# Redesigning a Minibinder for a Bacterial Death-on-Curing Family Protein, Swap by Swap

The target is a death-on-curing family protein from bacteria.

Target sequence: MTPLQSFGGQDLYPSLIDKAVRLAFGLIKNHPFIDGNKRIGTHAMLVFLALNGVELSYTDNEMIAIILSVAAGQVDESGLRAWIDEHLL

Starting binder sequence: MNLKEFSKKKIKIAILILEEEARFAGDKEAAKLAKKLAKMKKSKKGRKKAAKLLKKYLKKQGKRSGSDYEAEFFEFAIELVGESSEELAEELQ

Predicted complex (target, then binder):
């Protein structure tokens, strides 16, 4: 992992990942009746991470699985954080 | 939220979300739009045209899902990503 950030690297990772997870859950939890919210919220999280230099490795199936797990309430904020940590490049 | 002030940063965020949507859901219209937005001029007139194209796409998506709220949610997601990135930058100063 190389520091590609204007902010100087790994000291920022925990705060960055925490913001990304809160962004996803804020978007997801606001509207339980719209399935697109869960998909778009997860996309927003991944885009935020990419824009801030956090590179992830996952298959389409892994992405689908985490979106569905979050939407079903089977994964909370700490679980999503763990998923990101497991998929860091 | 108002796409009339569709900044260069918001267009970049929108393109990235559209590319993920295209890959994730097989949405060929999202893929086409992402490519079109990426090629458009970044002038104020070009960004205004980009915002109109995005609104047209989102309105079409709302009709498929039966909810115009998905369109507004997509716009809100773009804004939130931008705001969260700015908050992070400020925290590091």
């Amino acid at each position: 992992m190389t520091p590609l950030q204007s902010f100087g690297g790994q000291d920022l990772y925990p705060s960055l990942i925490d913001k990304a997870v809160r962004l996803a859950f804020g978007l997801i939890k606001n509207h339980p009746f719209i399935d697109g919210n869960k998909r778009i919220g997860t996309h927003a999280m991944l885009v935020f991470l990419a824009l801030n230099g956090v590179e992830l490795s996952y298959t389409d199936n892994e992405m689908i699985a985490i979106i569905l797990s979050v939407a079903a309430g089977q994964v909370d904020e700490s679980g999503l954080r763990a998923w990101i940590d497991e998929h860091l490049l | 939220m108002n796409l009339k002030e569709f900044s260069k940063k918001k267009i970049k965020i929108a393109i990235l979300i559209l590319e993920e949507e295209a890959r994730f859901a097989g949405d060929k219209e999202a893929a086409k739009l992402a490519k079109k937005l990426a090629k458009m001029k970044k002038s104020k007139k070009g960004r205004k045209k980009a915002a109109k194209l995005l609104k047209k796409y989102l309105k079409k998506q709302g009709k498929r899902s039966g909810s115009d709220y998905e369109a507004e949610f997509f716009e809100f997601a773009i804004e939130l990503v931008g705001e969260s990135s700015e908050e992070l930058a400020e925290e590091l100063q």

Everything below is computed: the structures are models, and a structure prediction model's view of the interface, not a laboratory assay, decided how each candidate fared.

## E20→G

Following E20→G, the complex with the target was predicted to be much less stable. E20 sits on the binder's first helix, where it hydrogen-bonded to the target's H43 and lay against H43 and L46. With glycine there, the model could no longer place the binder on the target with confidence, so there are no new contacts to compare. Glycine has no side chain to offer H43 and tends to loosen helices, which probably hurt here. The parent sequence stayed as it was.

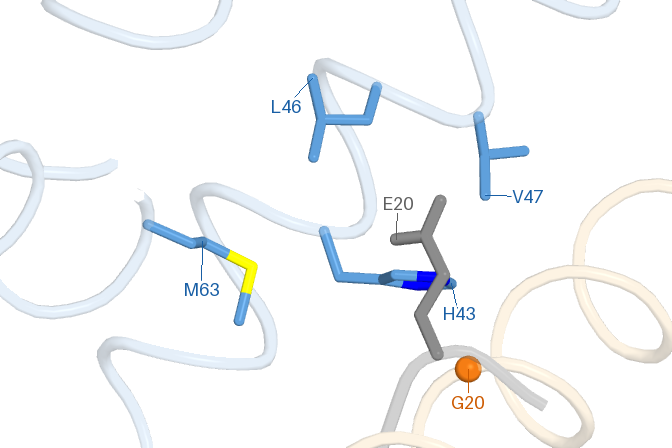
The E20→G swap, with the old residue in gray, the new one in orange and the target's H43, L46, V47 and M63 in blue. These views use one predicted model apiece and draw its polar contacts as dashes; the description keeps to bonds found in a majority of the models.

## S85→N

Following S85→N, the target was predicted to be bound better than by the parent sequence. S85, on the binder's fourth helix, had only grazed the target's F48 and N52. N85 settled against F48 and formed a hydrogen bond with N52. Elsewhere, the binder's E91 gained a hydrogen bond to the target's S15, while E20 lost its bond to H43 and F24 let go of I67. The likely benefit is a larger polar side chain that can reach a polar neighbor. N85 was carried forward into the parent sequence.

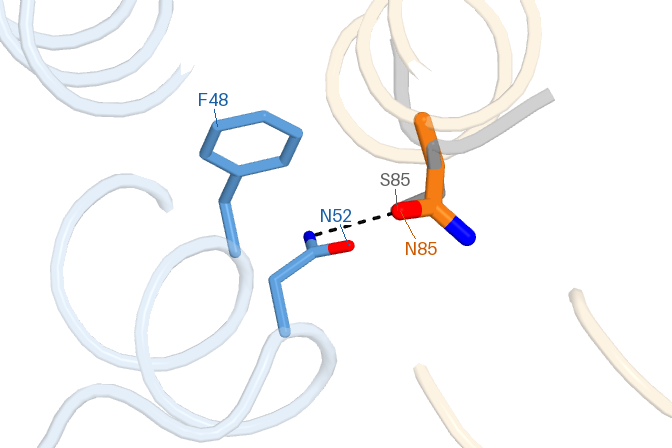
The S85→N swap beside the target's F48 and N52.

## Y69→R

In silico, Y69→R should raise affinity for the target. Y69, on the binder's fourth helix, had hydrogen-bonded to the target's H31 and packed against I34. R69 kept no lasting contact with the target in this model, though the binder's F76 moved into contact with H31. On paper, that is a loss at the swapped position, and the contacts do not explain the predicted gain. R69 nevertheless joined the parent sequence.

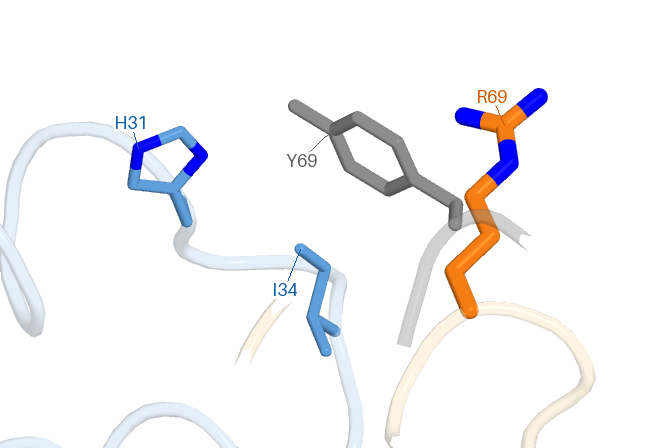
The Y69→R swap beside the target's H31 and I34.

## Q61→E

The Q61→E variant's predicted binding to the target underperformed the parent sequence. Q61 lies on the binder's third helix, at the margin of the interface, where it came only loosely near the target's R39. E61 made no lasting contact at all. A negative charge near an arginine might sound helpful, but no salt bridge appeared, and the contacts offer no clear reason for the decline. The swap was dropped and Q61 stayed.

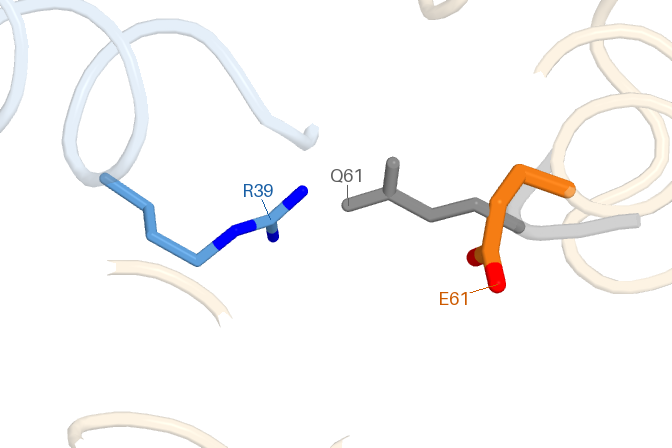
The Q61→E swap beside the target's R39.

## S84→W

S84→W, applied to this binder, was predicted to yield a looser binder of the target. S84, on the fourth helix, is a small residue that rested on the target's F48. W84 turned instead to the target's K19, R22 and L23. The binder's L88 picked up F48, but E21 lost its packing on H43, and V81 lost L23. Tryptophan is far bulkier than serine, so its own new contacts may have come at the expense of its neighbors' fit. S84 was kept.

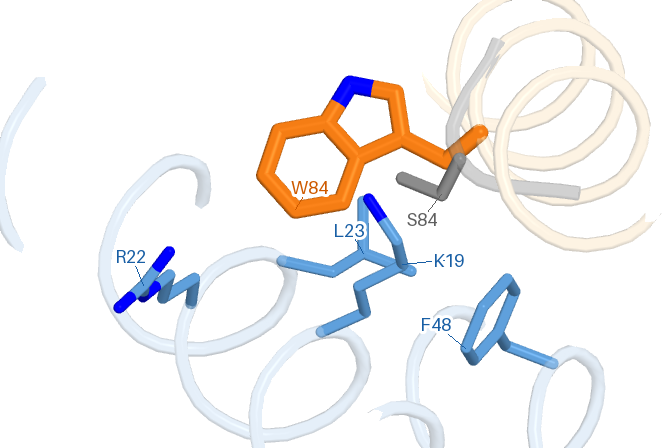
The S84→W swap beside the target's K19, R22, L23 and F48.

## E20→Q

Once E20→Q was made, the binder was expected to grip the target more loosely than the parent sequence does. In the parent at this point, E20 on the first helix packed against the target's H43, and Q20 did the same. The difference showed up elsewhere: the binder's E70 lost its salt bridge with the target's R39. Glutamine is close to glutamate in size but carries no charge, so the missing negative charge may matter, as it may have with glycine. E20 remained.

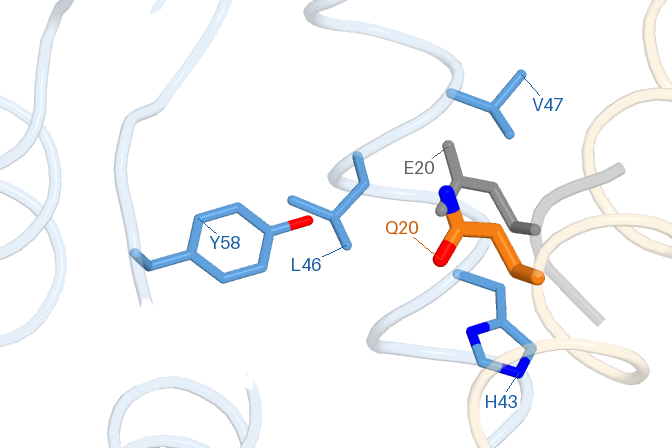
The E20→Q swap beside the target's H43, L46, V47 and Y58.

## I13→V

Following I13→V, the complex with the target was predicted to be equally stable. I13, on the first helix, sat loosely near the target's V47 and L51, and V13 did just the same. The binder's E21 lost its packing on H43, and F76 lost H31, with no net effect on the prediction. Both side chains are greasy and differ only slightly in size, which probably explains the tie. With nothing gained, the parent sequence kept I13.

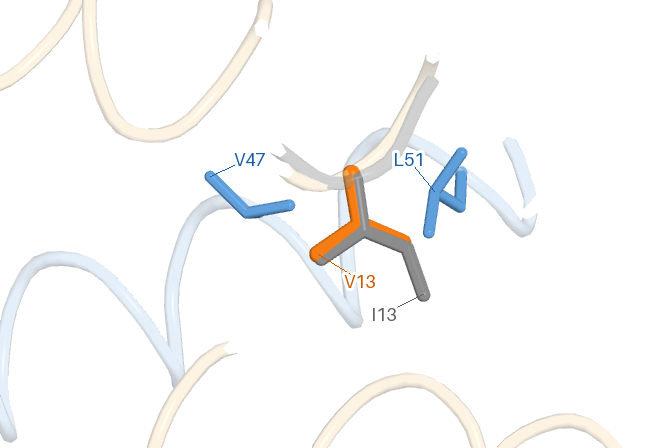
The I13→V swap beside the target's V47 and L51.

## A77→W

Following A77→W, the target was predicted to be bound much worse than by the parent sequence. A77 is a small residue on the fourth helix that packed against the target's L27. With tryptophan in its place, the model found no arrangement of the two proteins it could trust, so the new contacts cannot be read. The probable problem is size: a large aromatic ring replaced a single methyl group at a packed position. A77 stayed.

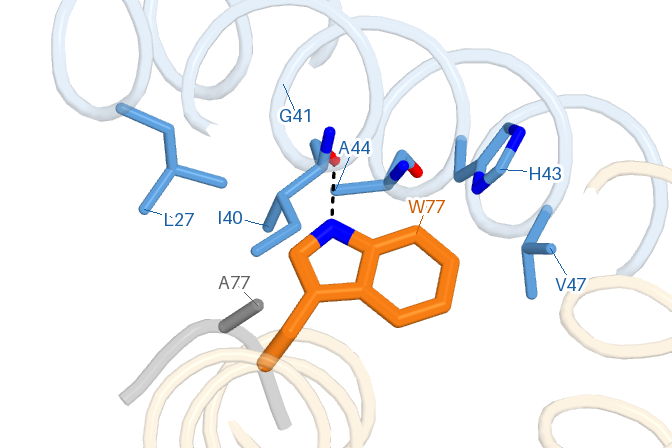
The A77→W swap beside the target's L27, I40, G41, H43, A44 and V47.

## R23→Q

In silico, R23→Q should lower affinity for the target. R23, on the binder's first helix, had hydrogen-bonded to the target's Y58. Q23 is also polar, but it made no lasting contact. Glutamine is shorter than arginine and uncharged, so it may simply have failed to reach what arginine could. The parent sequence held on to R23.

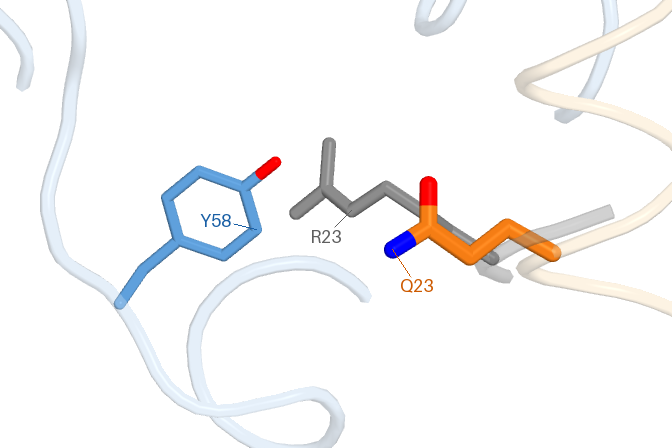
The R23→Q swap beside the target's Y58.

## N85→D

The N85→D variant's predicted binding to the target fell far short of the parent sequence. N85, the fourth-helix residue adopted earlier, packed on the target's F48 and hydrogen-bonded to N52. D85 kept both contacts. The binder's F24 even gained I67, and L88 gained F48. Aspartate is nearly the same size as asparagine but brings a negative charge, yet nothing in the contacts accounts for so large a drop. N85 stayed in place.

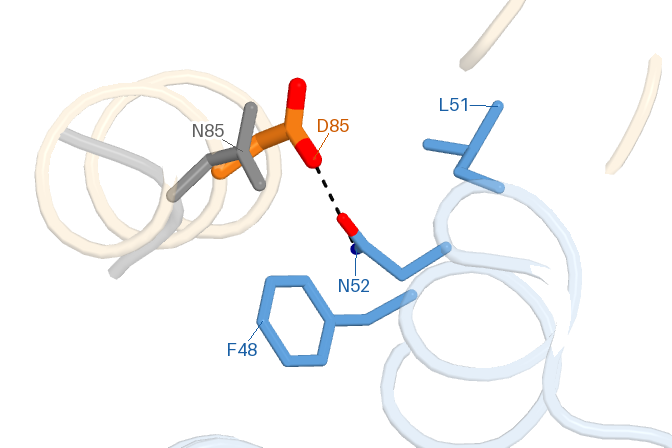
The N85→D swap beside the target's F48, L51 and N52.

## E21→K

E21→K, applied to this binder, was predicted to yield a much looser binder of the target. E21, on the first helix, had formed a salt bridge with the target's R39, hydrogen-bonded to H43 and packed on both. K21 ended up against the target's F33 instead, with the binder docked in a different pose. The swap put a positive charge where a negative one had paired with arginine, and that reversal probably drove the change. E21 was retained.

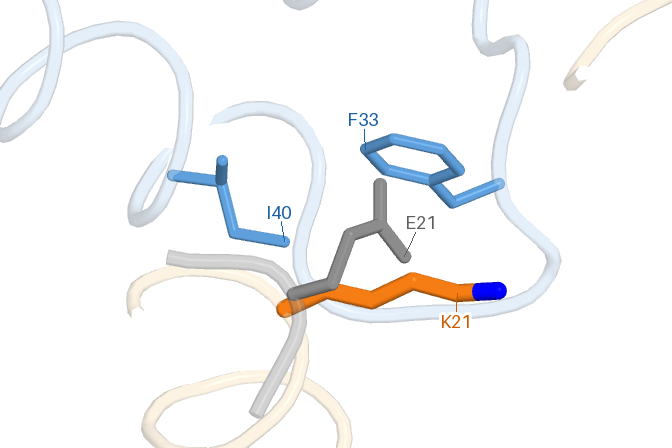
The E21→K swap beside the target's F33 and I40, with the old binder laid onto the new pose.

## L88→I

Once L88→I was made, the binder was expected to grip the target far more loosely than the parent sequence does. L88, on the fourth helix, packed on the target's L16, K19 and N52. I88 kept L16 and K19 but traded N52 for F48. The binder's V81 lost L23, and E91 lost its hydrogen bond to S15, although I13 gained L51 and F24 gained I67. Isoleucine is as greasy as leucine but differently branched, so shape may be at fault. The mixed contacts explain the size of the drop only in part. L88 stayed.

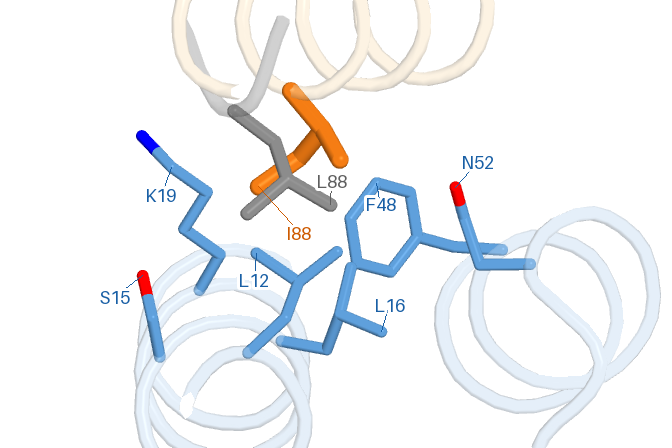
The L88→I swap beside the target's L12, S15, L16, K19, F48 and N52.

## I17→F

Following I17→F, the complex with the target was predicted to be much more stable. I17, on the first helix, packed against the target's H43 and V47. F17 held both and added A44. Nearby, the binder's I13 gained L51 and L92 gained F7, while E21 lost its packing on H43 and F76 lost H31. The larger aromatic side chain probably covered more of this mostly greasy patch. F17 became part of the parent sequence.

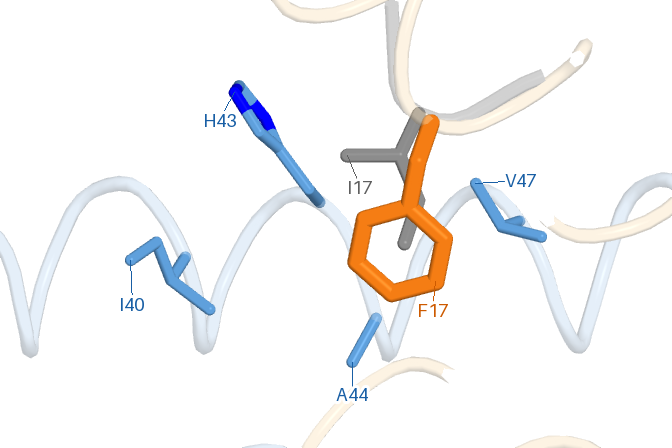
The I17→F swap beside the target's I40, H43, A44 and V47.

## L92→K

Following L92→K, the target was predicted to be bound as well as by the parent sequence. L92 sits next to the binder's last residue, at the end of the fourth helix, and packed on the target's F7 and L12. K92 gave up F7 but kept L12. Lysine's long carbon chain can still lie against a greasy neighbor, which may be why the change cost nothing. It brought no gain either, so L92 was kept.

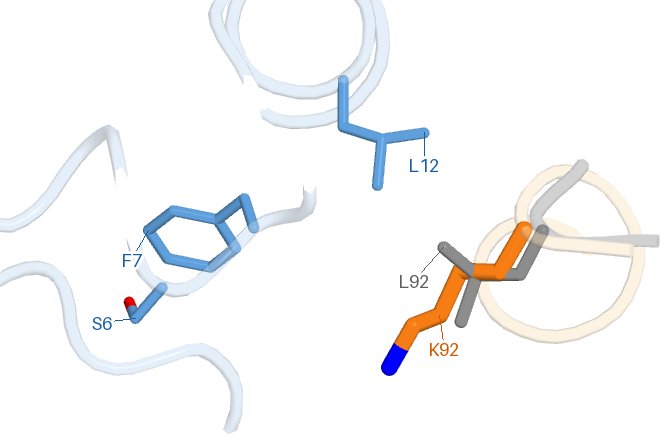
The L92→K swap beside the target's S6, F7 and L12.

## R23→I

In silico, R23→I should sharply lower affinity for the target. In the current parent, R23 on the first helix hydrogen-bonded to the target's Y58 and formed a salt bridge with D60. I23 could only pack, against D60 and M63. The binder's F24 gained I64, I67 and L68, but E21 lost its packing on R39 and its hydrogen bond to H43, and F74 lost I40. A greasy side chain cannot answer the charge on D60, a likely part of the loss. R23 stayed.

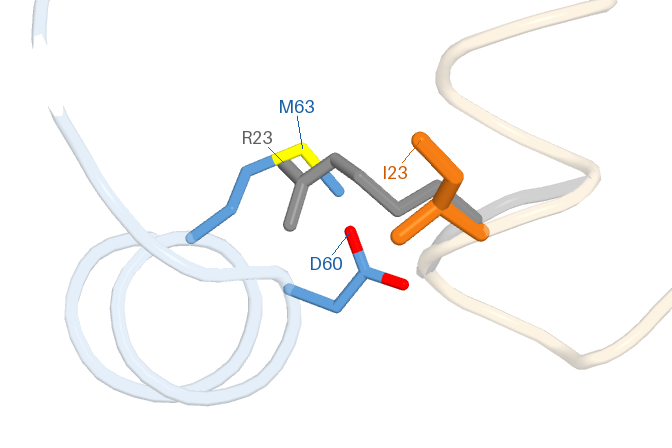
The R23→I swap beside the target's D60 and M63, with the old binder laid onto the new pose.

## E21→R

The E21→R variant's predicted binding to the target underperformed the parent sequence by a wide margin. E21 was again bridging to the target's R39 and hydrogen-bonding to H43 from the first helix. R21 made no lasting contact. The binder's R23 also lost its bond to Y58, E70 its salt bridge with R39, and F73 its packing on L27. As with lysine, a positive charge facing the target's arginine probably repelled it. E21 remained.

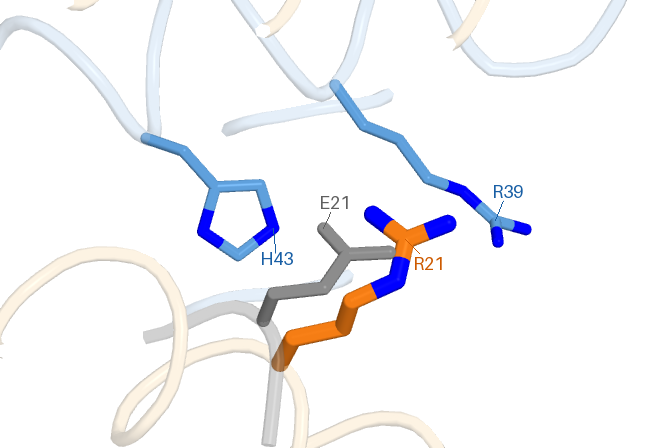
The E21→R swap beside the target's R39 and H43.

## N85→D, with F17 in place

N85→D, applied to this binder, was predicted to yield a binder of the target equivalent to the parent sequence. This was the same fourth-helix swap as before, now made alongside F17. D85 again packed on the target's F48 and hydrogen-bonded to N52, and it added L51, while the binder's L92 lost F7. The earlier large penalty did not return, and the contacts do not show why. N85 was kept.

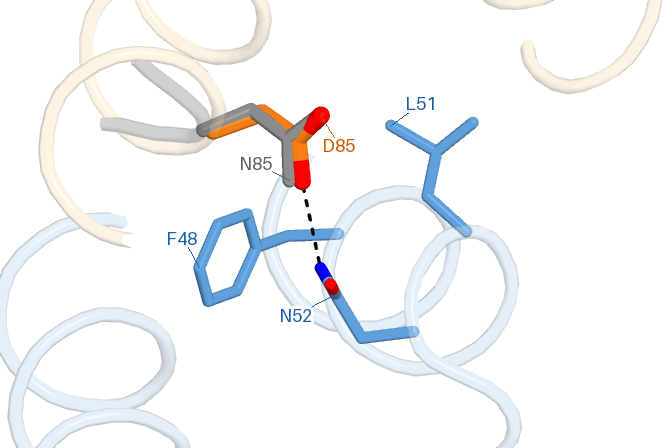
The N85→D swap, made with F17 present, beside the target's F48, L51 and N52.

## The final design

The best design overall was the parent sequence as it then stood, carrying I17→F, Y69→R and S85→N. It was predicted to bind far better than the starting binder.

Final binder sequence: MNLKEFSKKKIKIAILFLEEEARFAGDKEAAKLAKKLAKMKKSKKGRKKAAKLLKKYLKKQGKRSGSDREAEFFEFAIELVGESNEELAEELQ

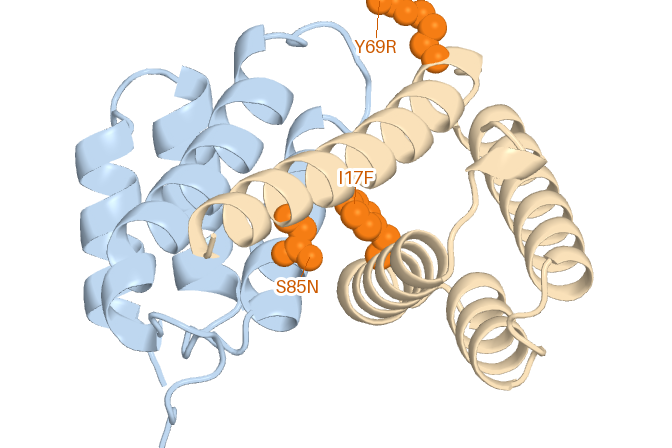
The whole final complex, with the target in pale blue, the binder in pale orange and the side chains that differ from the start as orange spheres.

## What this target wants from a binder

The predictions favor two binder helices, the first and the fourth, that bring greasy side chains to the middle of the interface and well-placed charges around them.

On the first helix, position 17 favors a large aromatic residue against the target's H43, A44 and V47. Position 13, near V47 and L51, accepts either isoleucine or valine. Position 21 calls for a negative charge to pair with R39, and both positive replacements were predicted to be costly. Position 20 favors glutamate over glutamine or glycine. Position 23 favors arginine, which can engage Y58 and D60; neither a shorter polar residue nor a greasy one made up for it.

On the fourth helix, position 88 favors leucine over isoleucine beside L16 and K19. Positions 77 and 84 favor small residues, and tryptophan is best avoided at both. Position 85 favors asparagine over serine near F48 and N52, while aspartate's effect depended on the rest of the design. Position 92 tolerates leucine or lysine. The binder's F73, L80 and V81 also pack on the target, and E87 and E91 pair with K19, but none of these was varied, so their importance is only inferred.

Two preferences remain unexplained: arginine over tyrosine at position 69, and glutamine over glutamate at position 61 on the third helix. They are reminders that a contact list does not capture everything behind a prediction, and that only an experiment could show whether any of these designs binds.